# Fitting a minibinder to NDUFAF3

The surface this binder covers is built around exposed beta strands, which offer backbone hydrogen bonds and a spread of hydrophobic side chains, with charged residues on neighboring helices and loops. It belongs to NADH dehydrogenase [ubiquinone] 1 alpha subcomplex assembly factor 3 (NDUFAF3) from Tremellomycetes.

Target sequence: MLRTQLARSLRAATARPLAARAFHTTPATRLQNLFETPENPPLSVHKLTDKGFILSDGLVVPGGAIFAEGKVFLWDVDPPRGDGSQGIDKAWAGWGVERFAVFERLVPRPEILLFGTGARVIPAPPEIRDYISSLGIQLDIMDTRNAASTYNLLFEEGRTVSAALCPLLPVDPRTGGPRSA

Starting binder, 72 residues: QYPFKIGIIFPNGKLAAVDVDEDGNTKFYADEGVELEKAKLNKEKKEVTLFFRYIDSDGEEEKLPIILRRIQ

Structure prediction before any mutation:
């Protein structure tokens, strides 16, 4: 059983600290305080696997990933279902704009978001497209392989670009194995 | 190479972020309802285990162990 203890400055739904310190853990008050130092060298996608990605520094990312501000976020999503031929509502069941809420918190926001929808391009529903547009972000939708390659290229060119990459298959990020239904 | 710097986006949009240095010292951020209980670095395996605890909308505690590794 893990013990948690975060004593102060946390504004959790629980008022008491539950985090246990295994090493010298130090809470931060803002997300950006943690990532102030730029990555050197910058991270890029080295290889797609059927279960996620391998990054340029060898990091194995299970499941989906968002690349933003030179950082990587594990993204617990499944690709949209099917090939899109059975309708967009069915393909995007379970998707909502909250999957992209991280982009409200980025300063600066990216100019372009490359959205990789898995093994095939599946057009996103209007709710998602309109949400991303409302943040001032240009949304480009493609399959995940093309999105990763385009991200590497545009990021190397110095563009303010992010990528939101679905995995090729549903993956349980806790185990790295197949996601059960 | 040894530092692990990673964000985590949970299904409901909550965020956490962790920076584990080569000595295992850990800085982190977590939204309300998410806590990092501890981080465990294995330098020989190039592996870190993040032990998250998550309070769902019903107030139930869930454990969310996440294992990250680098390959050579």
């Amino acid at each position: 059983m893990l013990r948690t203890q975060l004593a102060r400055s946390l504004r959790a739904a629980t008022a008491r600290p539950l985090a246990a310190r295994a090493f010298h853990t130090t809470p931060a008050t803002r997300l950006q305080n943690l990532f102030e130092t730029p990555e050197n060298p910058p991270l890029s996608v080295h290889k797609l696997t059927d279960k996620g990605f391998i990054l340029s520094d060898g990091l194995v990312v299970p499941g989906g990933a968002i690349f933003a501000e030179g950082k990587v976020f594990l993204w617990d999503v499944d690709p949209p279902r099917g090939d899109g031929s059975q309708g967009i509502d069915k393909a995007w069941a379970g998707w909502g704009v909250e999957r992209f809420a991280v982009f409200e918190r980025l300063v600066p926001r990216p100019e372009i978001l490359l959205f990789g929808t898995g093994a095939r391009v599946i057009p996103a529903p209007p709710e998602i497209r309109d949400y991303i547009s409302s943040l001032g972000i240009q949304l480009d939708i493609m399959d995940t392989r093309n999105a990763a390659s385009t991200y590497n290229l545009l990021f190397e060119e110095g563009r303010t670009v992010s990528a939101a990459l679905c995995p090729l298959l549903p993956v349980d990020p806790r185990t790295g194995g197949p996601r059960s239904a | 190479q040894y530092p692990f710097k990673i964000g985590i986006i949970f299904p409901n949009g909550k965020l956490a972020a962790v920076d584990v240095d080569e000595d295992g010292n850990t800085k982190f951020y977590a939204d309300e309802g998410v806590e990092l209980e501890k981080a465990k670095l294995n330098k020989e395996k190039k592996e870190v285990t993040l032990f998250f605890r998550y309070i769902d909308s019903d107030g139930e505690e869930e454990k969310l162990p996440i294992i990250l590794r680098r390959i050579q």

Nothing here is measured in a lab: structures and outcomes alike are computer predictions. Each mutant is made from the current lead and compared with it. Residues belong to the binder unless marked as the target's.

1. A17M+P65F changes an alanine on strand 2 that rests against target F35 and a proline that grazes target R174. Predicted binding comes out stronger than for the starting design, and this becomes the current lead. The binder shifts, M17 reaches target L31, L34, K71 and F73, and F65 makes only light contact. Methionine plausibly fills a mostly greasy space that alanine cannot span, though neither swap is tested alone.

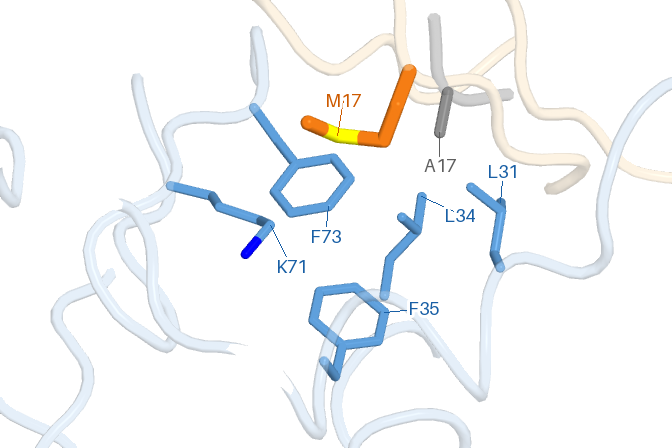
A17M beside target L31, L34, F35, K71 and F73, with the old side chain gray, the new one orange and target residues blue. Dashes in these pictures mark polar contacts in a single prediction; the text counts only contacts that most of the models share.

2. G33T+R53G+I66V alters two residues away from the interface and an isoleucine lying against target L74. The swaps make for an essentially unchanged binder in the prediction, so the lead stays. V66 still meets target L74, suggesting that this contact tolerates a smaller branched side chain.

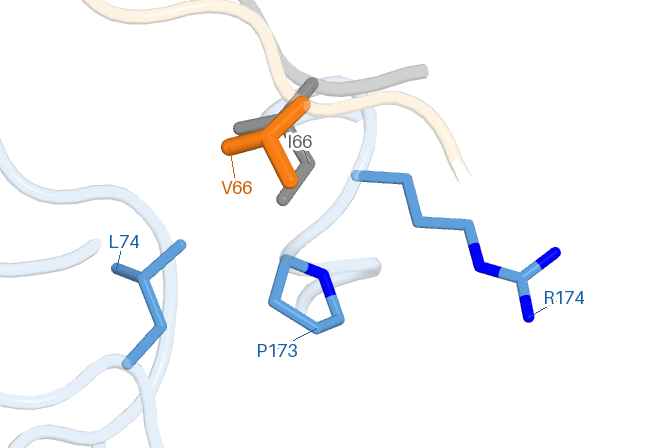
I66V near target L74, P173 and R174.

3. In A16M+G33A+L68I, the old A16 brushes target L31 and F73, L68 brushes target L59, V60 and L74, and G33 has no partner. The mutant is predicted to be far inferior to the lead. M16 loses touch with the target, while I68 settles on target L59 in a shifted pose. These contacts do not readily explain so large a drop.

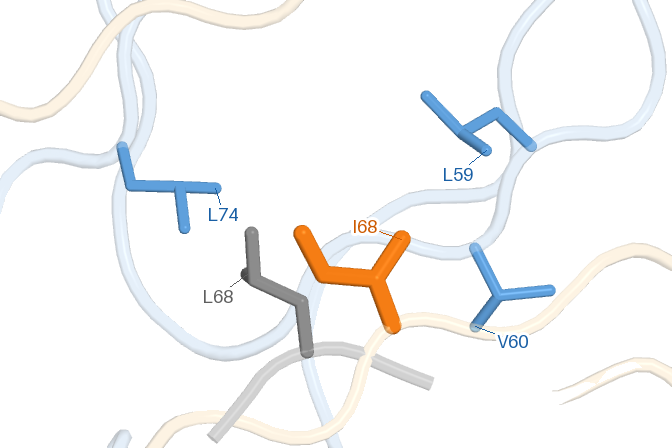
L68I near target L59, V60 and L74.

4. Y2K+F4L replaces a tyrosine with no steady contact and a phenylalanine that sits on target L59. Modelled binding trails that of the lead. K2 only skims target D57, and L4 keeps the contact with target L59. Leucine may cover that spot less well than an aromatic ring.

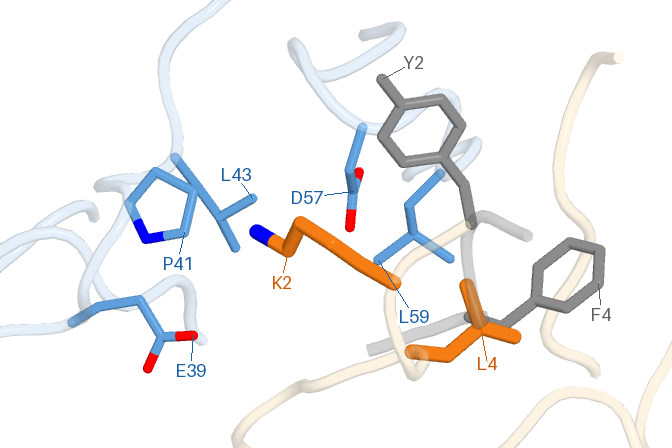
F4L and Y2K with target E39, P41, L43, D57 and L59.

5. G7A+I71L involves two backbone links: G7 hydrogen-bonds to target V72 and L74, and I71 to target G58 while leaning on target I54. Computed binding comes out much weaker. A7 presses against target F35 and F73 and loses the bond to target V72, whereas L71 keeps its own bond. The added methyl group may pry the paired strands apart.

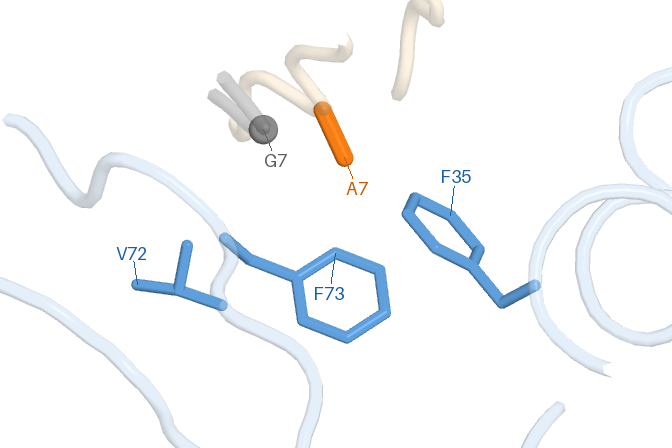
G7A beside target F35, V72 and F73.

6. K5E+Y29E+I71L combines the same I71 swap with changes to K5, salt-bridged to target E39, and Y29, which lies against target L34. This makes for a worse predicted binder. E5 finds a new salt bridge with target K71, but E29 holds no steady contact, so the missing ring may matter. The drop is smaller than in mutant 5, which fits G7A doing harm there.

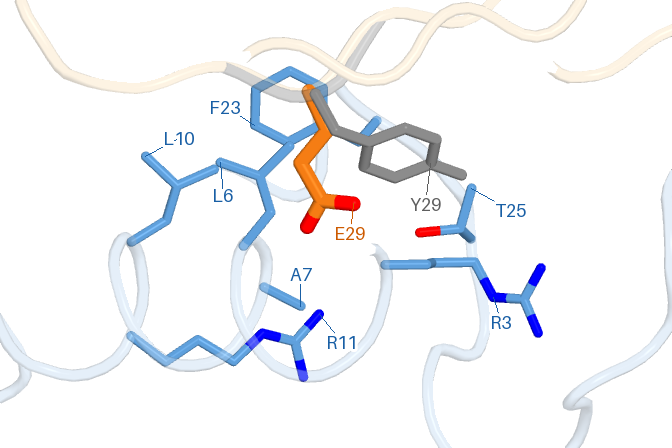
Y29E, with the old binder overlaid on the new pose and target residues including R3, L10, R11 and F23.

7. F28Y+A30G+F65M changes F28, which has no steady partner, A30, which skims target A28 and L31, and F65, which skims target R174 and T175. The result is expected to bind less well than the lead. Y28 and M65 make only glancing contacts, and G30 none that last. Glycine's flexibility could be loosening strand 3.

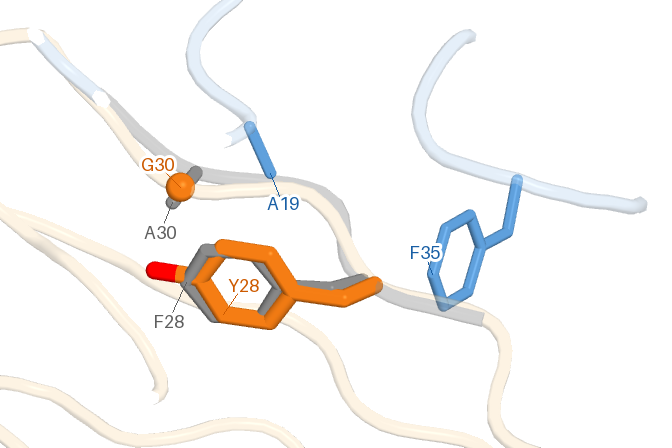
F28Y and A30G with target A19 and F35, the old binder overlaid on the new pose.

8. I6M+L68W replaces I6, nestled against target V72 and L74, and L68, lightly touching target L59, V60 and L74. Predicted binding falls far behind the lead's. M6 adds contacts with target L59 and V61, but W68 finds no stable place on the target. Tryptophan is perhaps too bulky here, and a longer reach at position 6 does not rescue the pair.

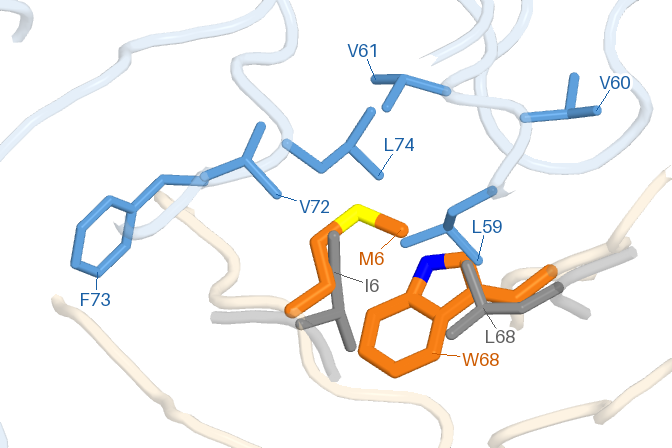
I6M and L68W among target L59, V60, V61, V72, F73 and L74.

9. In K14L+R69E+Q72N, the old K14 is off the interface, R69 shares a backbone hydrogen bond with target V60, and Q72 rests on target G58. Binding comes out stronger in the prediction, making this the current lead. E69 keeps the backbone bond and also lies against target V60, while I67 gains contact with target T175. L14 stays off the interface and N72 is barely engaged. Glutamate may suit nearby target K51 better than arginine does, but the credit cannot be divided among the swaps.

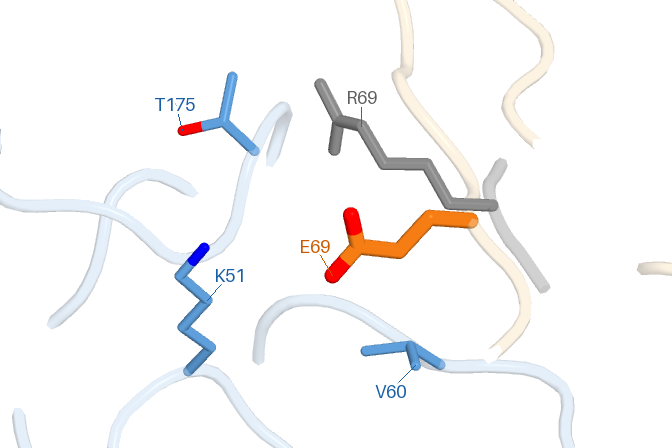
R69E near target K51, V60 and T175.

10. F10P+P11A+F28S changes three residues with no steady hold on the target. It makes for a far worse computed binder, with no reliable placement from which to read contacts. Proline lacks a backbone NH, so at position 10 it may disrupt strand 1, which pairs with the target.

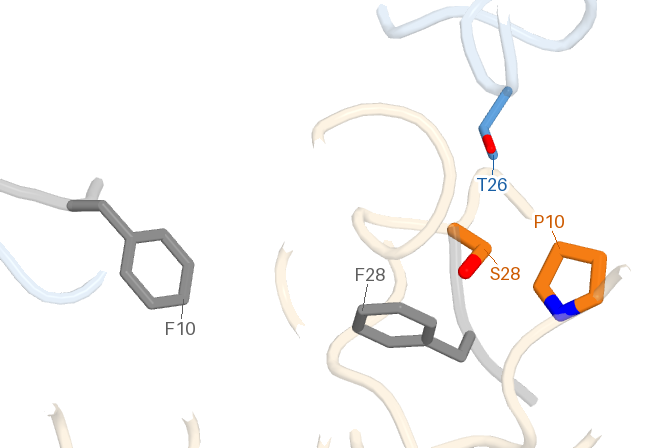
F10P and F28S with target T26, the mutant overlaid on the earlier design's pose.

11. L15I+T49E+I67H changes L15, tucked against target L31, V102 and R105, the unengaged T49, and I67, which meets target T175 and hydrogen-bonds to the backbone of target R174. The mutant is modelled as inferior to the lead. I15 keeps those partners and adds target F73, but H67 loses the bond and merely grazes target R174. That loosened grip on the target loop is a plausible cause.

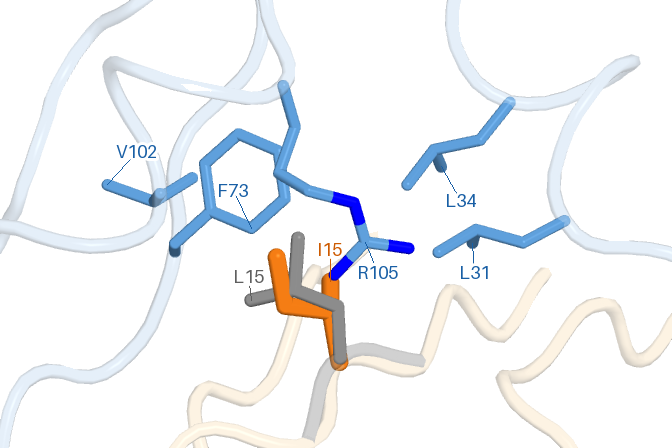
L15I with target L31, L34, F73, V102 and R105, the old binder overlaid on the new pose.

12. P11A+T49E pairs two earlier swaps, both at positions without steady target contact. Expected binding lags behind the lead's. A11 brushes target D76, E98 and R99, and in the shifted pose L64 and I67 lose their links to target R174. Proline may help hold the loop's shape, although T49E, shared with mutant 11, could also be responsible.

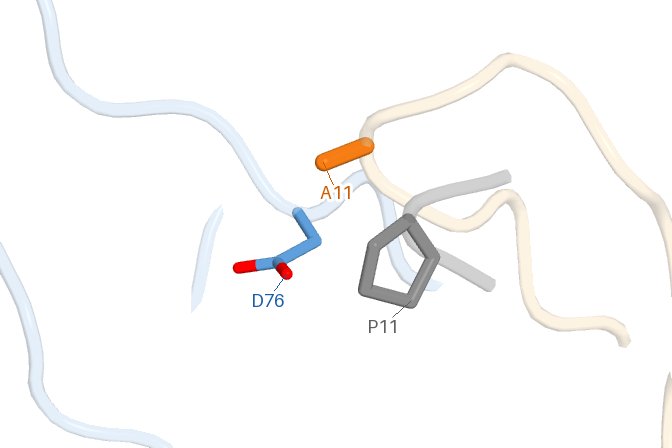
P11A near target D76.

13. I6V+E69G+R70K alters I6 on target V72 and L74, E69 on target V60, and R70, which holds target D57 by a salt bridge and a hydrogen bond to its backbone. Predicted binding comes out weaker. V6 keeps its partners, G69 retains only its backbone bond, and K70 keeps the salt bridge without that hydrogen bond. Arginine's forked tip probably does a double job that lysine struggles to match, and glycine may slacken the strand.

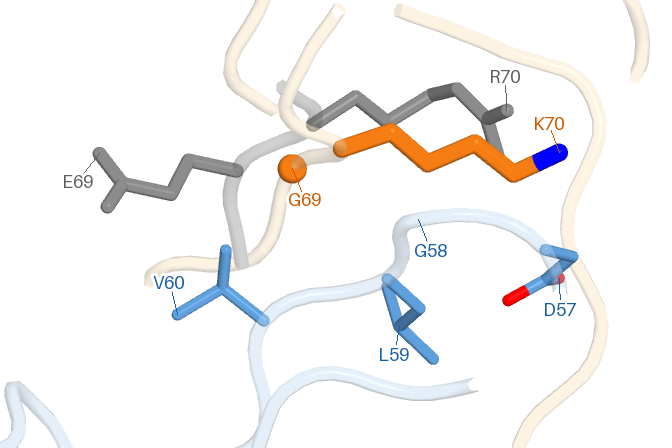
R70K and E69G with target D57, G58, L59 and V60, the old binder overlaid on the new pose.

14. L15I+Y29E revisits L15, against target L31, V102 and R105, and Y29, which now just grazes target T29. The pair makes for a poorer binder in the prediction. I15 trades target L31 for target F73, E29 skims target R30, and I67 loses its backbone bond to target R174. Both swaps have appeared in weaker mutants before, so either could be at fault.

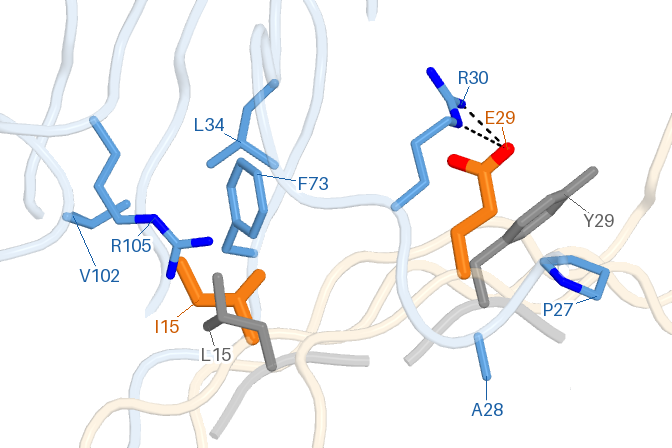
L15I and Y29E with target residues including R30, F73, V102 and R105.

15. A16M+E32G replaces residues that lightly touch target F73 and R21, respectively. Its computed binding is inferior to the lead's. M16 again finds no partner and G32 skims target A22 and H24, while L15 and M17 both lose target L31. Together with mutant 3, this suggests that bulk at position 16 disturbs how the binder sits.

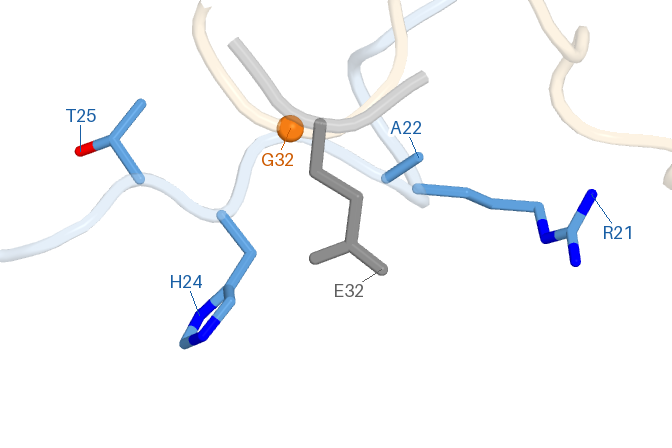
E32G near target R21, A22, H24 and T25.

The best design is mutant 9, which carries K14L+A17M+P65F+R69E+Q72N and is predicted to bind far better than the start, with a confidently modelled interface.

Final sequence: QYPFKIGIIFPNGLLAMVDVDEDGNTKFYADEGVELEKAKLNKEKKEVTLFFRYIDSDGEEEKLFIILERIN

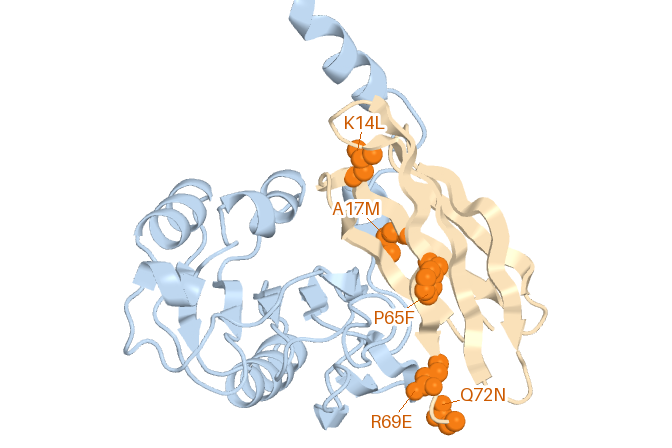
The final complex, with the target pale blue, the binder pale orange and side chains that differ from the start as orange spheres.

The predictions favor a binder that pairs backbone with backbone: G7 and I9 along target V72 and L74, E69 and I71 along target V60 and G58, and I67 with target R174. Around those bonds they favor hydrophobic side chains that fit, with F4 on target L59, I6 and isoleucine or valine at 66 on target L74, and I9, L15 and a long, flexible M17 over the patch formed by target L31, L34, F73 and V102. At the rim, R70 and D31 supply opposite charges for target D57 and R105.

The changes to avoid are less certain, since every swap comes with others. The predictions lean against added bulk at positions 7, 16 and 68, new proline or glycine within strands, and glutamate at 29 or 49. Even mild exchanges such as L15I, L68I and I71L appear only in mutants predicted to bind more weakly.